Side-chain replacements in a nanobody directed at a Rhodobacterales toxin

The target is a toxin from Rhodobacterales: MKDLRLSDRAQSDMAEIWTYSFETFGAVQAERYIRDIHSVFIALCTGSARWHPADDLRQGYRRARVGSHFVFFVETGDAVEVVRVLHQRMDAGRWV

The starting binder is a nanobody (VHH), numbered sequentially along its chain: EVQLVESGGGLVQAGGSLRLSCVASGITSSIFNIAWYRQPPGNERDWVATIIGGNIKYADSVKGRFTVSRDNAKNTLYLQMNSLEPEDTATYYCWDLFSKIWGQGTLVTVSS

Predicted starting complex, target first:
């Protein structure tokens, strides 16, 4: 299993997703949704998650969907580095 | 594997203060995603507070009295409990949101 690393921006993205989900749906739903996103991170590290190339944004970038968000990441020989977690309606080129 | 160990529980008089610790091991380099829950005697576990990536949210019943802080170098989460009330009597647990691992709990008893 590869190491999981989150950029500072990805960590902030997770916190903002938590805050919105908590304020909108309460703690239980927010915990579930954050856990769903993290499960995709783990699946990327084990090689079991589906992903698509995102080279149009940056060379070597990939993306994976979870709920209403995309996980943008790069993969090295020993790690998966999550760059951003953005809502599917956001313009990835503007925010990545 | 994630393991969580709570400590700092004890007996305290109403109006007093207590600081709990949650020492985490097996944490990756990802963000610190820990929640505090409490279970009053004979009741279900209640959410107290959650920290994710520097954002902290509190249950209304503890807002203004409890403060969460962390020491990333020690992988430790703290719960500072001030102005304690008998209703705060419970076993306090920390919970890792990602692994679904609970700690074993630390008992807090607030006497009137």

All structures and effects on binding described here are computational predictions, not laboratory measurements.

Step 1. The binder with Ser30→Tyr + Gly53→Ala + Leu97→Ala is expected to bind less avidly than the starting design. Originally, Ser30 in CDR1 grazes target Leu4 and Leu6, Gly53 in CDR2 grazes target Ala15, and Leu97 in CDR3 rests against target Glu31. The variant cannot be placed reliably, so added bulk at the first two positions and lost packing at the third both remain possible causes.

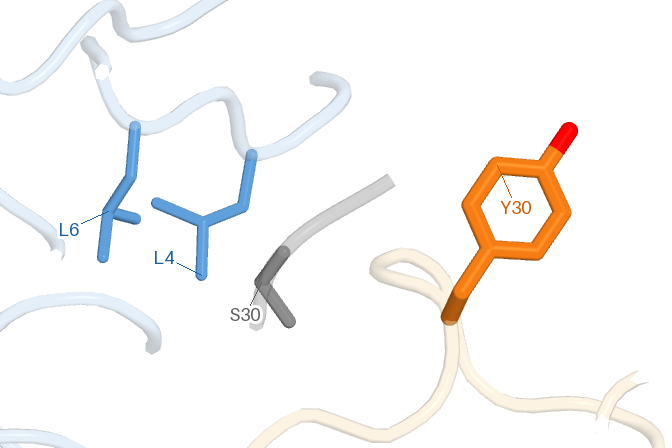
Ser30→Tyr near target Leu4 and Leu6, overlaid on the earlier pose, with the old side chain gray, the new one orange and target residues blue. Dashes in these pictures mark polar contacts in a single prediction; the text counts only contacts that most of the models share.

Step 2. Applied to the starting binder, Ser30→Gly + Leu97→Tyr is predicted to be detrimental to binding. No dependable binding orientation emerges. An aromatic ring may fit poorly where Leu97 meets target Glu31, or glycine may loosen CDR1, but the two effects cannot be separated.

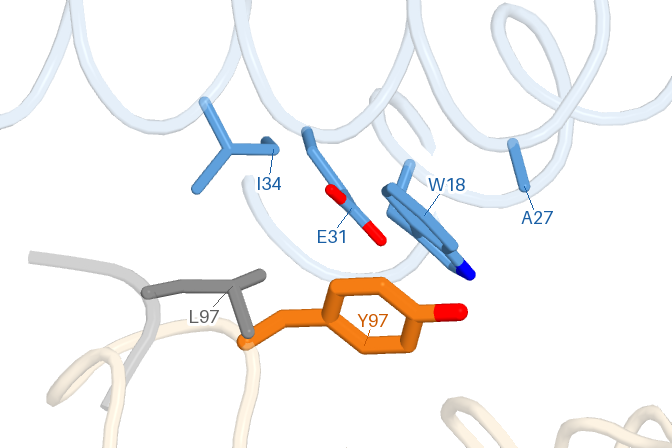
Leu97→Tyr beside target Trp18, Ala27, Glu31 and Ile34.

Step 3. Our model suggests that Trp95→Ser has little effect on recognition of the target. The CDR3 tryptophan lies against target Glu31, whereas the much smaller serine makes no persistent contact. This packing therefore appears dispensable in the starting design, which is retained.

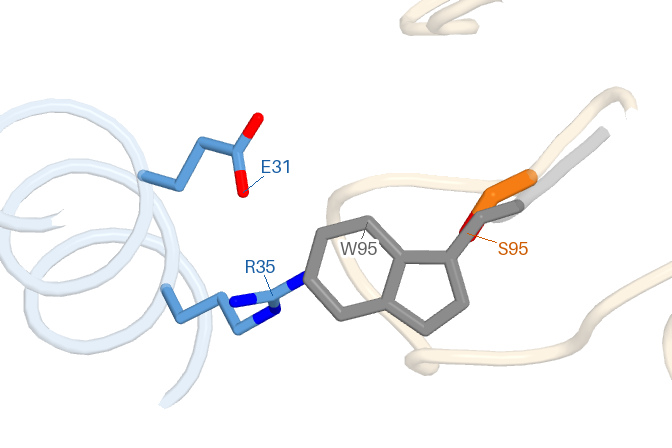
Trp95→Ser beside target Glu31 and Arg35.

Step 4. With Asn55→Phe, the binder is expected to bind less avidly than the best design so far. Asn55 in CDR2 sits against target Ala15, and the variant has no well-defined placement. A small polar side chain probably suits this close approach to the target helix better than a rigid ring.

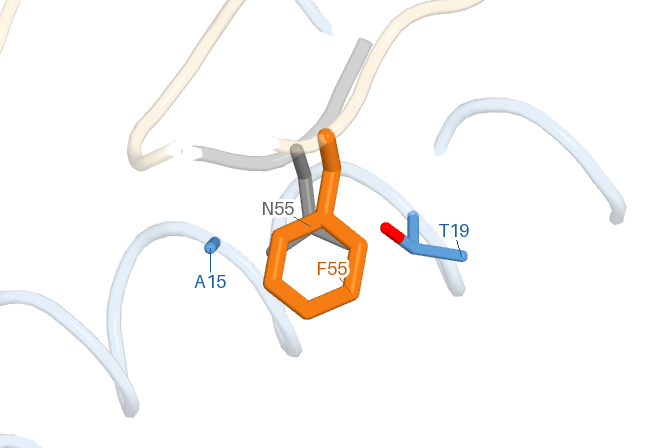
Asn55→Phe beside target Ala15 and Thr19.

Step 5. The combination Ser30→Gln + Gly53→Leu + Phe98→His is predicted to be strongly detrimental to binding. Ser30 and Gly53 only skim the target, while Phe98 in CDR3 lies against target Ile34 and His38. The more polar histidine may weaken that packing, and leucine may crowd target Ala15, but the modelled complex is too uncertain to confirm either.

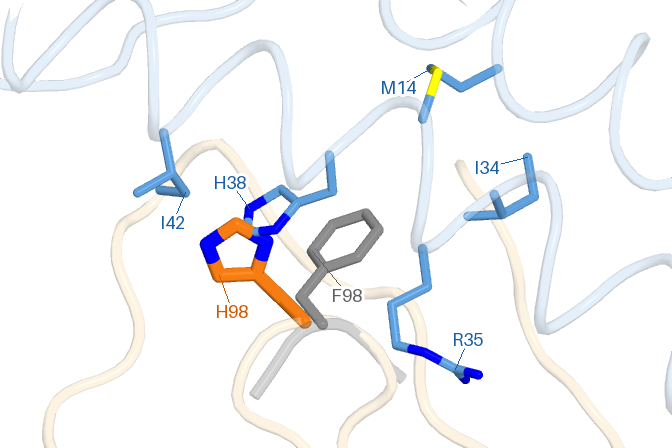
Phe98→His overlaid on the earlier pose, with target Met14, Ile34, Arg35, His38 and Ile42.

Step 6. Our model suggests that Thr50→Val leaves recognition essentially unchanged. Both similarly sized side chains contact target Trp18 from CDR2, so the hydroxyl seems unnecessary. The binder shifts, however: its Ile52 trades target Trp18 and Ile34 for Ala15, its Ile31 leaves target Gln11, and its Trp47 and Asn55 reach target Thr19 and Ser12, respectively. Thr50 is kept.

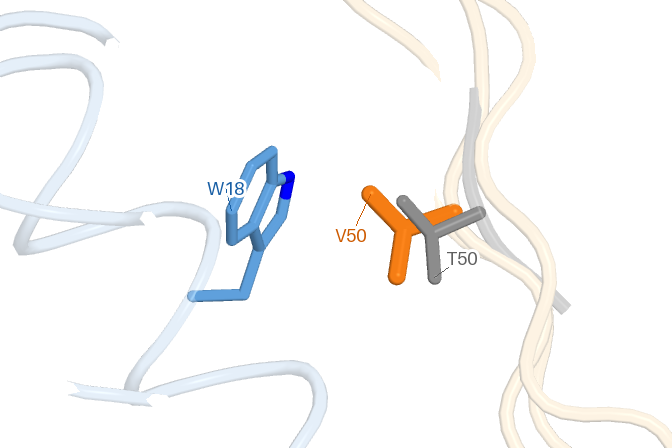
Thr50→Val beside target Trp18, with the old binder overlaid on the new pose.

Step 7. The binder with Lys100→Glu is expected to bind about as avidly as the best design so far. Lys100 in CDR3 touches target Arg35 despite their shared positive charge. Glutamate keeps the contact and forms a salt bridge, so the contacts do not explain the absence of a gain. The replacement is not adopted.

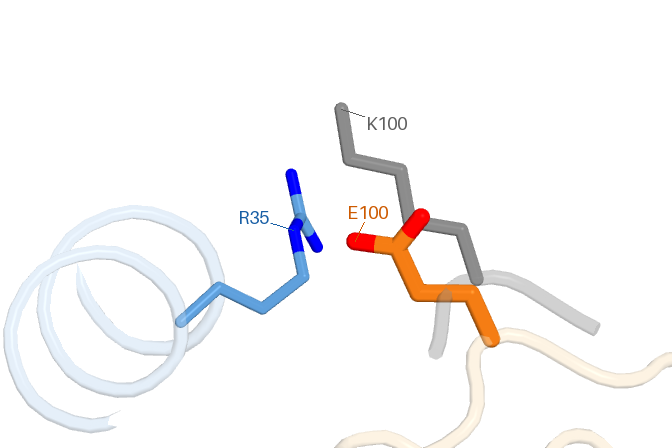
Lys100→Glu beside target Arg35.

Step 8. Applied to this binder, Ser29→Ala + Ile52→Val + Phe98→Ser is predicted to be highly detrimental to binding. Beforehand, Ser29 in CDR1 has no stable contact, Ile52 meets target Trp18 and Ile34, and Phe98 meets target Ile34 and His38. Afterwards, the binder has no reliable orientation. Loss of the aromatic ring is a plausible cause, although it is not tested alone.

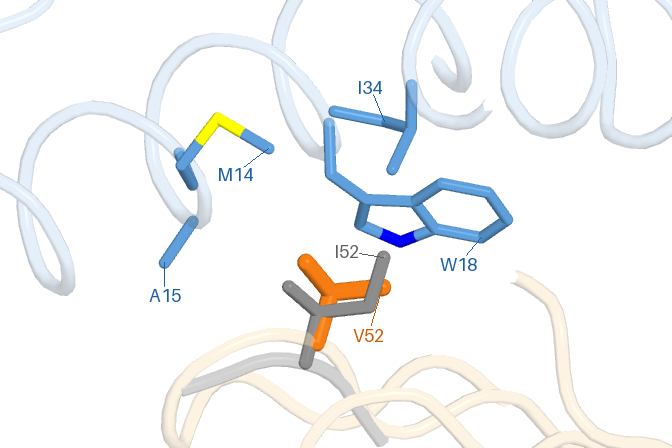
Ile52→Val overlaid on the earlier pose, with target Met14, Ala15, Trp18 and Ile34.

Step 9. Our model suggests that Leu97→Ile enhances recognition of the target. Isoleucine preserves the packing against target Glu31, and its backbone gains a hydrogen bond to target Arg35. Binder Trp95 also gains a hydrogen bond to target Glu31, while binder Lys57 loses contact with target Thr19. The differently shaped side chain may seat CDR3 more favorably. This variant becomes the best design so far.

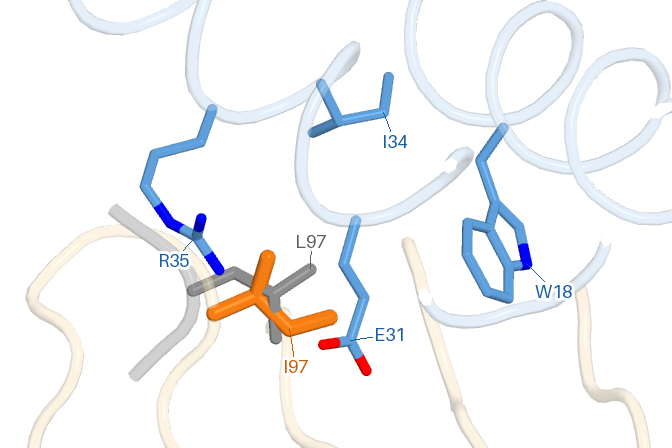
Leu97→Ile beside target Trp18, Glu31, Ile34 and Arg35.

Step 10. With Ile52→Gln + Phe98→Asn, the binder is expected to bind far less avidly than the best design so far. In that design, Ile52 contacts target Ala15 and Trp18, and Phe98 contacts target Ile34 and His38. The variant yields no credible complex, probably because polar amides are costly to bury where hydrophobic side chains pack.

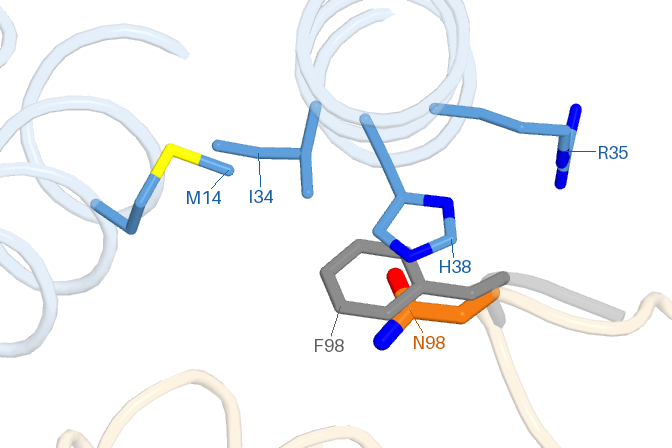
Phe98→Asn overlaid on the earlier pose, with target Met14, Ile34, Arg35 and His38.

Step 11. The combination Ile52→Val + Ile97→Met + Ser99→Asn is predicted to be beneficial for binding. Val52 keeps target Trp18 but gives up Ala15, and Met97 preserves both the packing against target Glu31 and the backbone hydrogen bond to Arg35. Position 99 in CDR3 has no lasting contact before or after. Binder Asn55 and Lys57 gain packing against target Trp18 and Glu23, respectively, suggesting a closer fit of CDR2. No single replacement can be credited, and all three are carried forward.

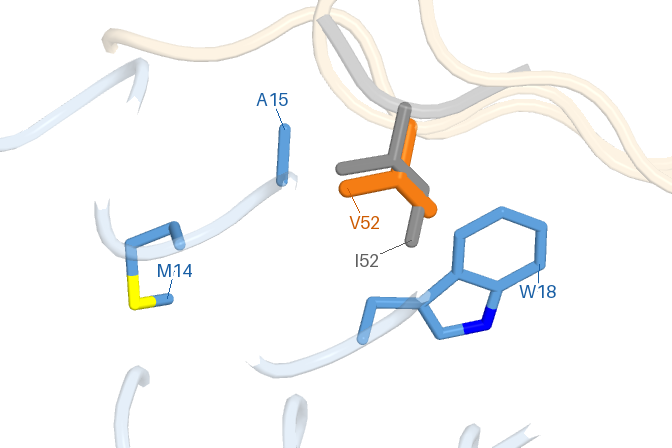
Ile52→Val beside target Met14, Ala15 and Trp18.

Step 12. Our model suggests that Gly53→Arg + Lys57→Ala + Phe98→Gly severely hinders recognition. Lys57 in CDR2 lies along target Trp18 and Phe22 and forms a salt bridge with Glu23, while Phe98 covers target Ile34, Arg35 and His38. Cutting back both side chains probably removes support from two loops, and arginine adds bulk near target Ala15. The variant's position on the target is unresolved.

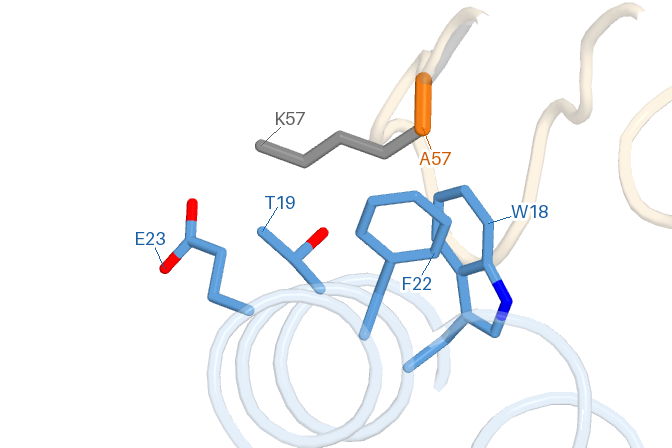
Lys57→Ala overlaid on the earlier pose, with target Trp18, Thr19, Phe22 and Glu23.

Step 13. The binder with Ser29→Phe + Ser30→Asn + Lys57→Pro is expected to bind much less avidly than the best design so far. Phe29 finds no stable partner, and position 30 exchanges a backbone hydrogen bond to target Gln11 for a glancing contact with His38. Pro57 retains target Trp18 but loses Phe22 and the Glu23 salt bridge. The binder shifts, and its Asn55 loses hydrogen bonds to target Ala15 and Thr19. These losses apparently outweigh new packing by binder Trp47 and Val52.

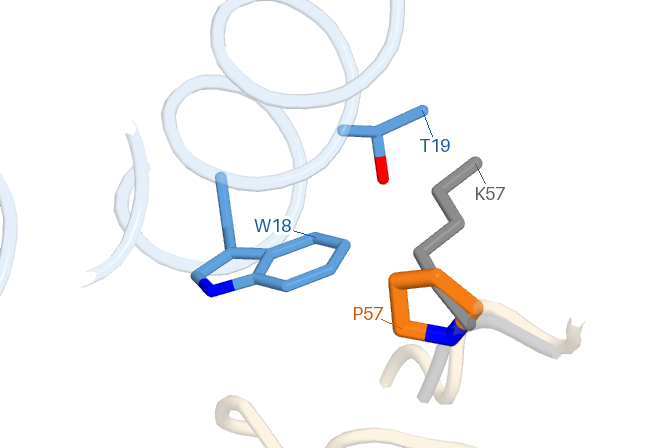
Lys57→Pro beside target Trp18 and Thr19, with the old binder overlaid on the new pose.

Step 14. Applied to the best design so far, Ser30→Ala + Asn33→Ala is predicted to be strongly beneficial for binding. Neither CDR1 alanine contacts the target persistently, nor does the original Asn33, and the backbone hydrogen bond from Ser30 to target Gln11 disappears. However, binder Phe32 now rests against target Gln11 and Met14, and binder Trp95 against target Glu31. The benefit thus seems indirect, perhaps from a loop conformation that presents Phe32. Both replacements are carried forward.

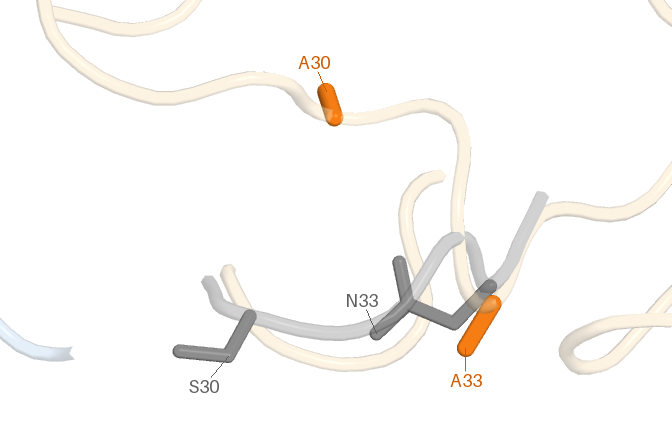
Ser30→Ala + Asn33→Ala, with the old binder overlaid on the new pose and no target residue near enough to draw.

Step 15. Our model suggests that Asn55→Met + Trp95→Phe + Phe98→Met greatly hinders recognition. All three positions still touch the target, but Met55 loses the hydrogen bonds to target Thr19 and the Ala15 backbone, and Phe95 loses the one to target Glu31. Met98 keeps target Ile34 and His38 but not Met14 or Arg35. Lost polar bonds and reduced packing may both contribute, despite a new hydrogen bond from binder framework Tyr37 to target Glu31.

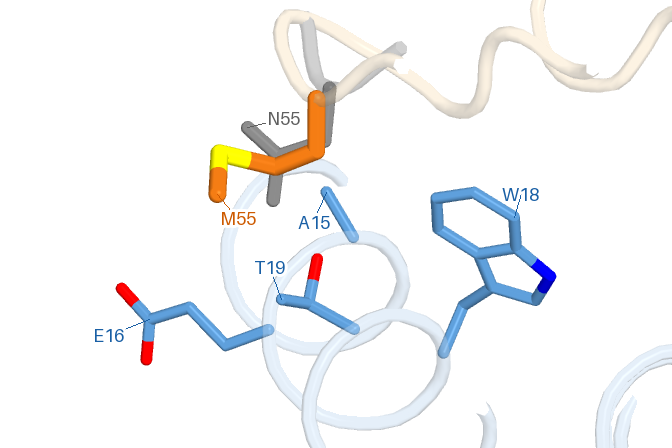
Asn55→Met beside target Ala15, Glu16, Trp18 and Thr19.

Step 16. With Met97→Ile, the binder is expected to bind about as avidly as the best design so far. Both residues lie against target Glu31 and hydrogen-bond through their backbone to Arg35, and isoleucine also reaches target Ile34. Either hydrophobic side chain seems to support this arrangement, and Met97 stays.

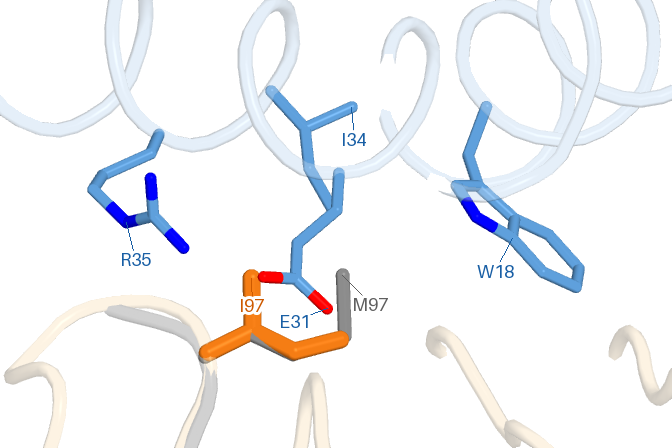
Met97→Ile beside target Trp18, Glu31, Ile34 and Arg35.

Step 17. The combination Phe32→Trp + Thr50→Ile + Phe98→Tyr is predicted to be roughly neutral for binding. Trp32 loses the contacts with target Gln11 and Met14, Ile50 remains against target Trp18, and Tyr98 keeps target Met14, Ile34 and His38 but not Arg35. The retained ring may account for tolerance at position 98, but the contacts leave unclear why the loss at position 32 costs so little. None is adopted.

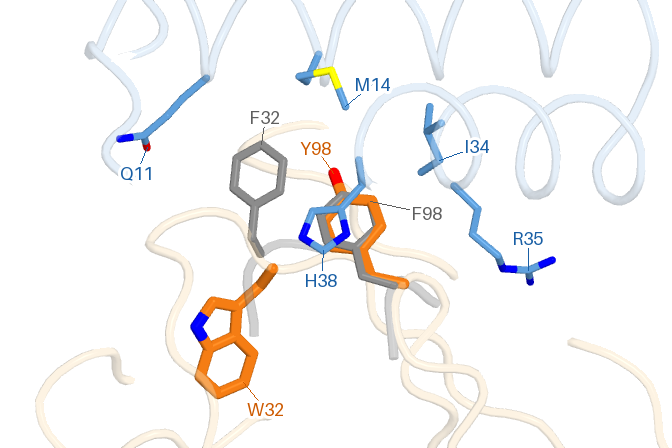
Phe98→Tyr + Phe32→Trp with target Gln11, Met14, Ile34, Arg35 and His38.

Step 18. Our model suggests that Lys57→Gln does not appreciably affect recognition. Glutamine still lies along target Trp18 and Phe22 but forms no salt bridge with Glu23. Elsewhere, binder Tyr37 and Trp47 gain contacts, while binder Asn55, Trp95 and Met97 lose some. The salt bridge appears dispensable when packing is preserved, although the framework gains may compensate. Lys57 is retained.

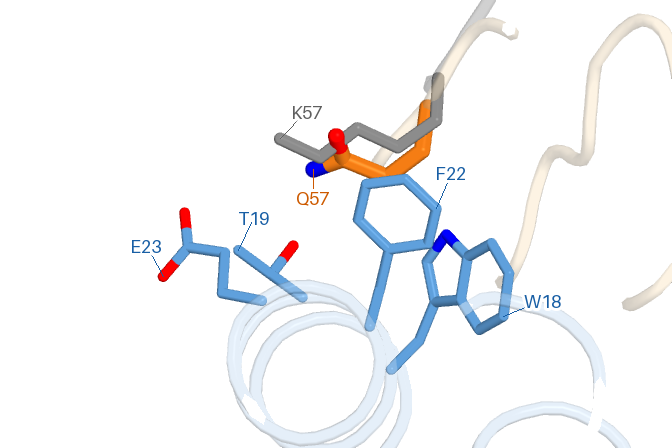
Lys57→Gln beside target Trp18, Thr19, Phe22 and Glu23.

Step 19. The binder with Val52→Ile + Lys57→Glu + Met97→Ile is expected to bind less avidly than the best design so far. Ile52 adds contact with target Ile34, and Ile97 preserves the interactions of methionine. Glu57 stays against target Trp18 and Phe22 but brings a negative charge close to Glu23. Repulsion is a plausible cause, though not isolated: binder Phe32 also leaves target Gln11 and Met14 as binder Ala30 and Ile31 move against target Leu6.

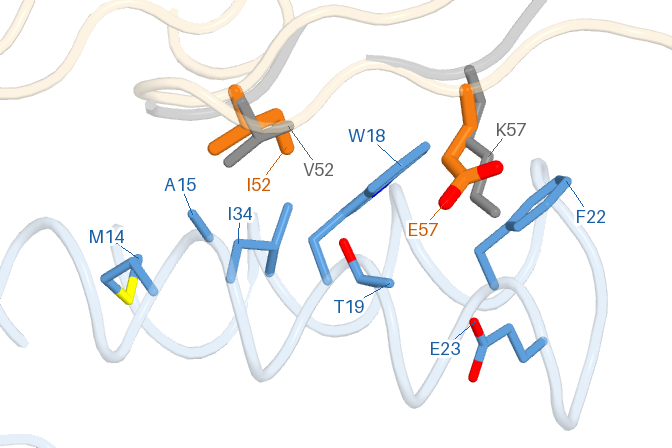
Lys57→Glu + Val52→Ile with target Met14, Ala15, Trp18, Thr19, Phe22, Glu23 and Ile34.

The best design overall comes from step 14 and differs from the start by Ser30→Ala + Asn33→Ala + Ile52→Val + Leu97→Met + Ser99→Asn. It is predicted to bind far better than the starting design, with a confidently modelled interface.

Its sequence is: EVQLVESGGGLVQAGGSLRLSCVASGITSAIFAIAWYRQPPGNERDWVATIVGGNIKYADSVKGRFTVSRDNAKNTLYLQMNSLEPEDTATYYCWDMFNKIWGQGTLVTVSS

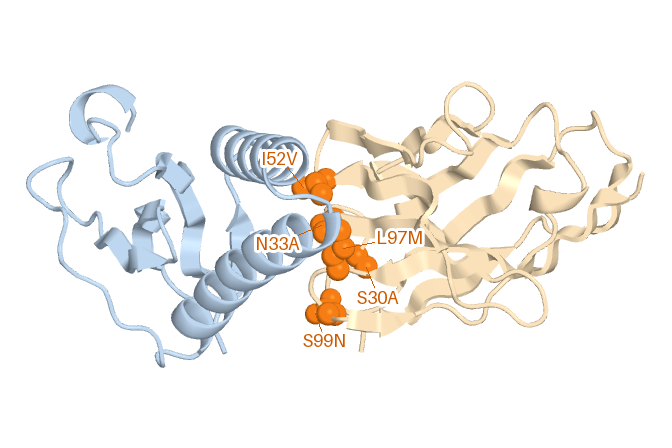
The final complex, with the target pale blue, the binder pale orange and side chains that differ from the start as orange spheres.

The predictions favor a binder that grips the target's helices through CDR2 and CDR3. Around target Trp18, they favor compact branched residues at binder positions 50 and 52, and a hydrogen-bonding asparagine at 55. Binder position 57 suits lysine or glutamine, long enough to lie along target Trp18 and Phe22. In CDR3, isoleucine or methionine is preferred at 97, beside target Glu31 and Arg35, and phenylalanine or possibly tyrosine at 98, over target Met14, Ile34 and His38. Binder Trp95 hydrogen-bonds to target Glu31, although serine is tolerated there in the starting design. In CDR1, alanines at 30 and 33 are favored as a pair.

The predictions disfavor phenylalanine at binder position 55. From combined replacements only, they also argue against small, polar or nonaromatic residues at 98, alanine or tyrosine at 97, and alanine, proline or a negative charge at 57.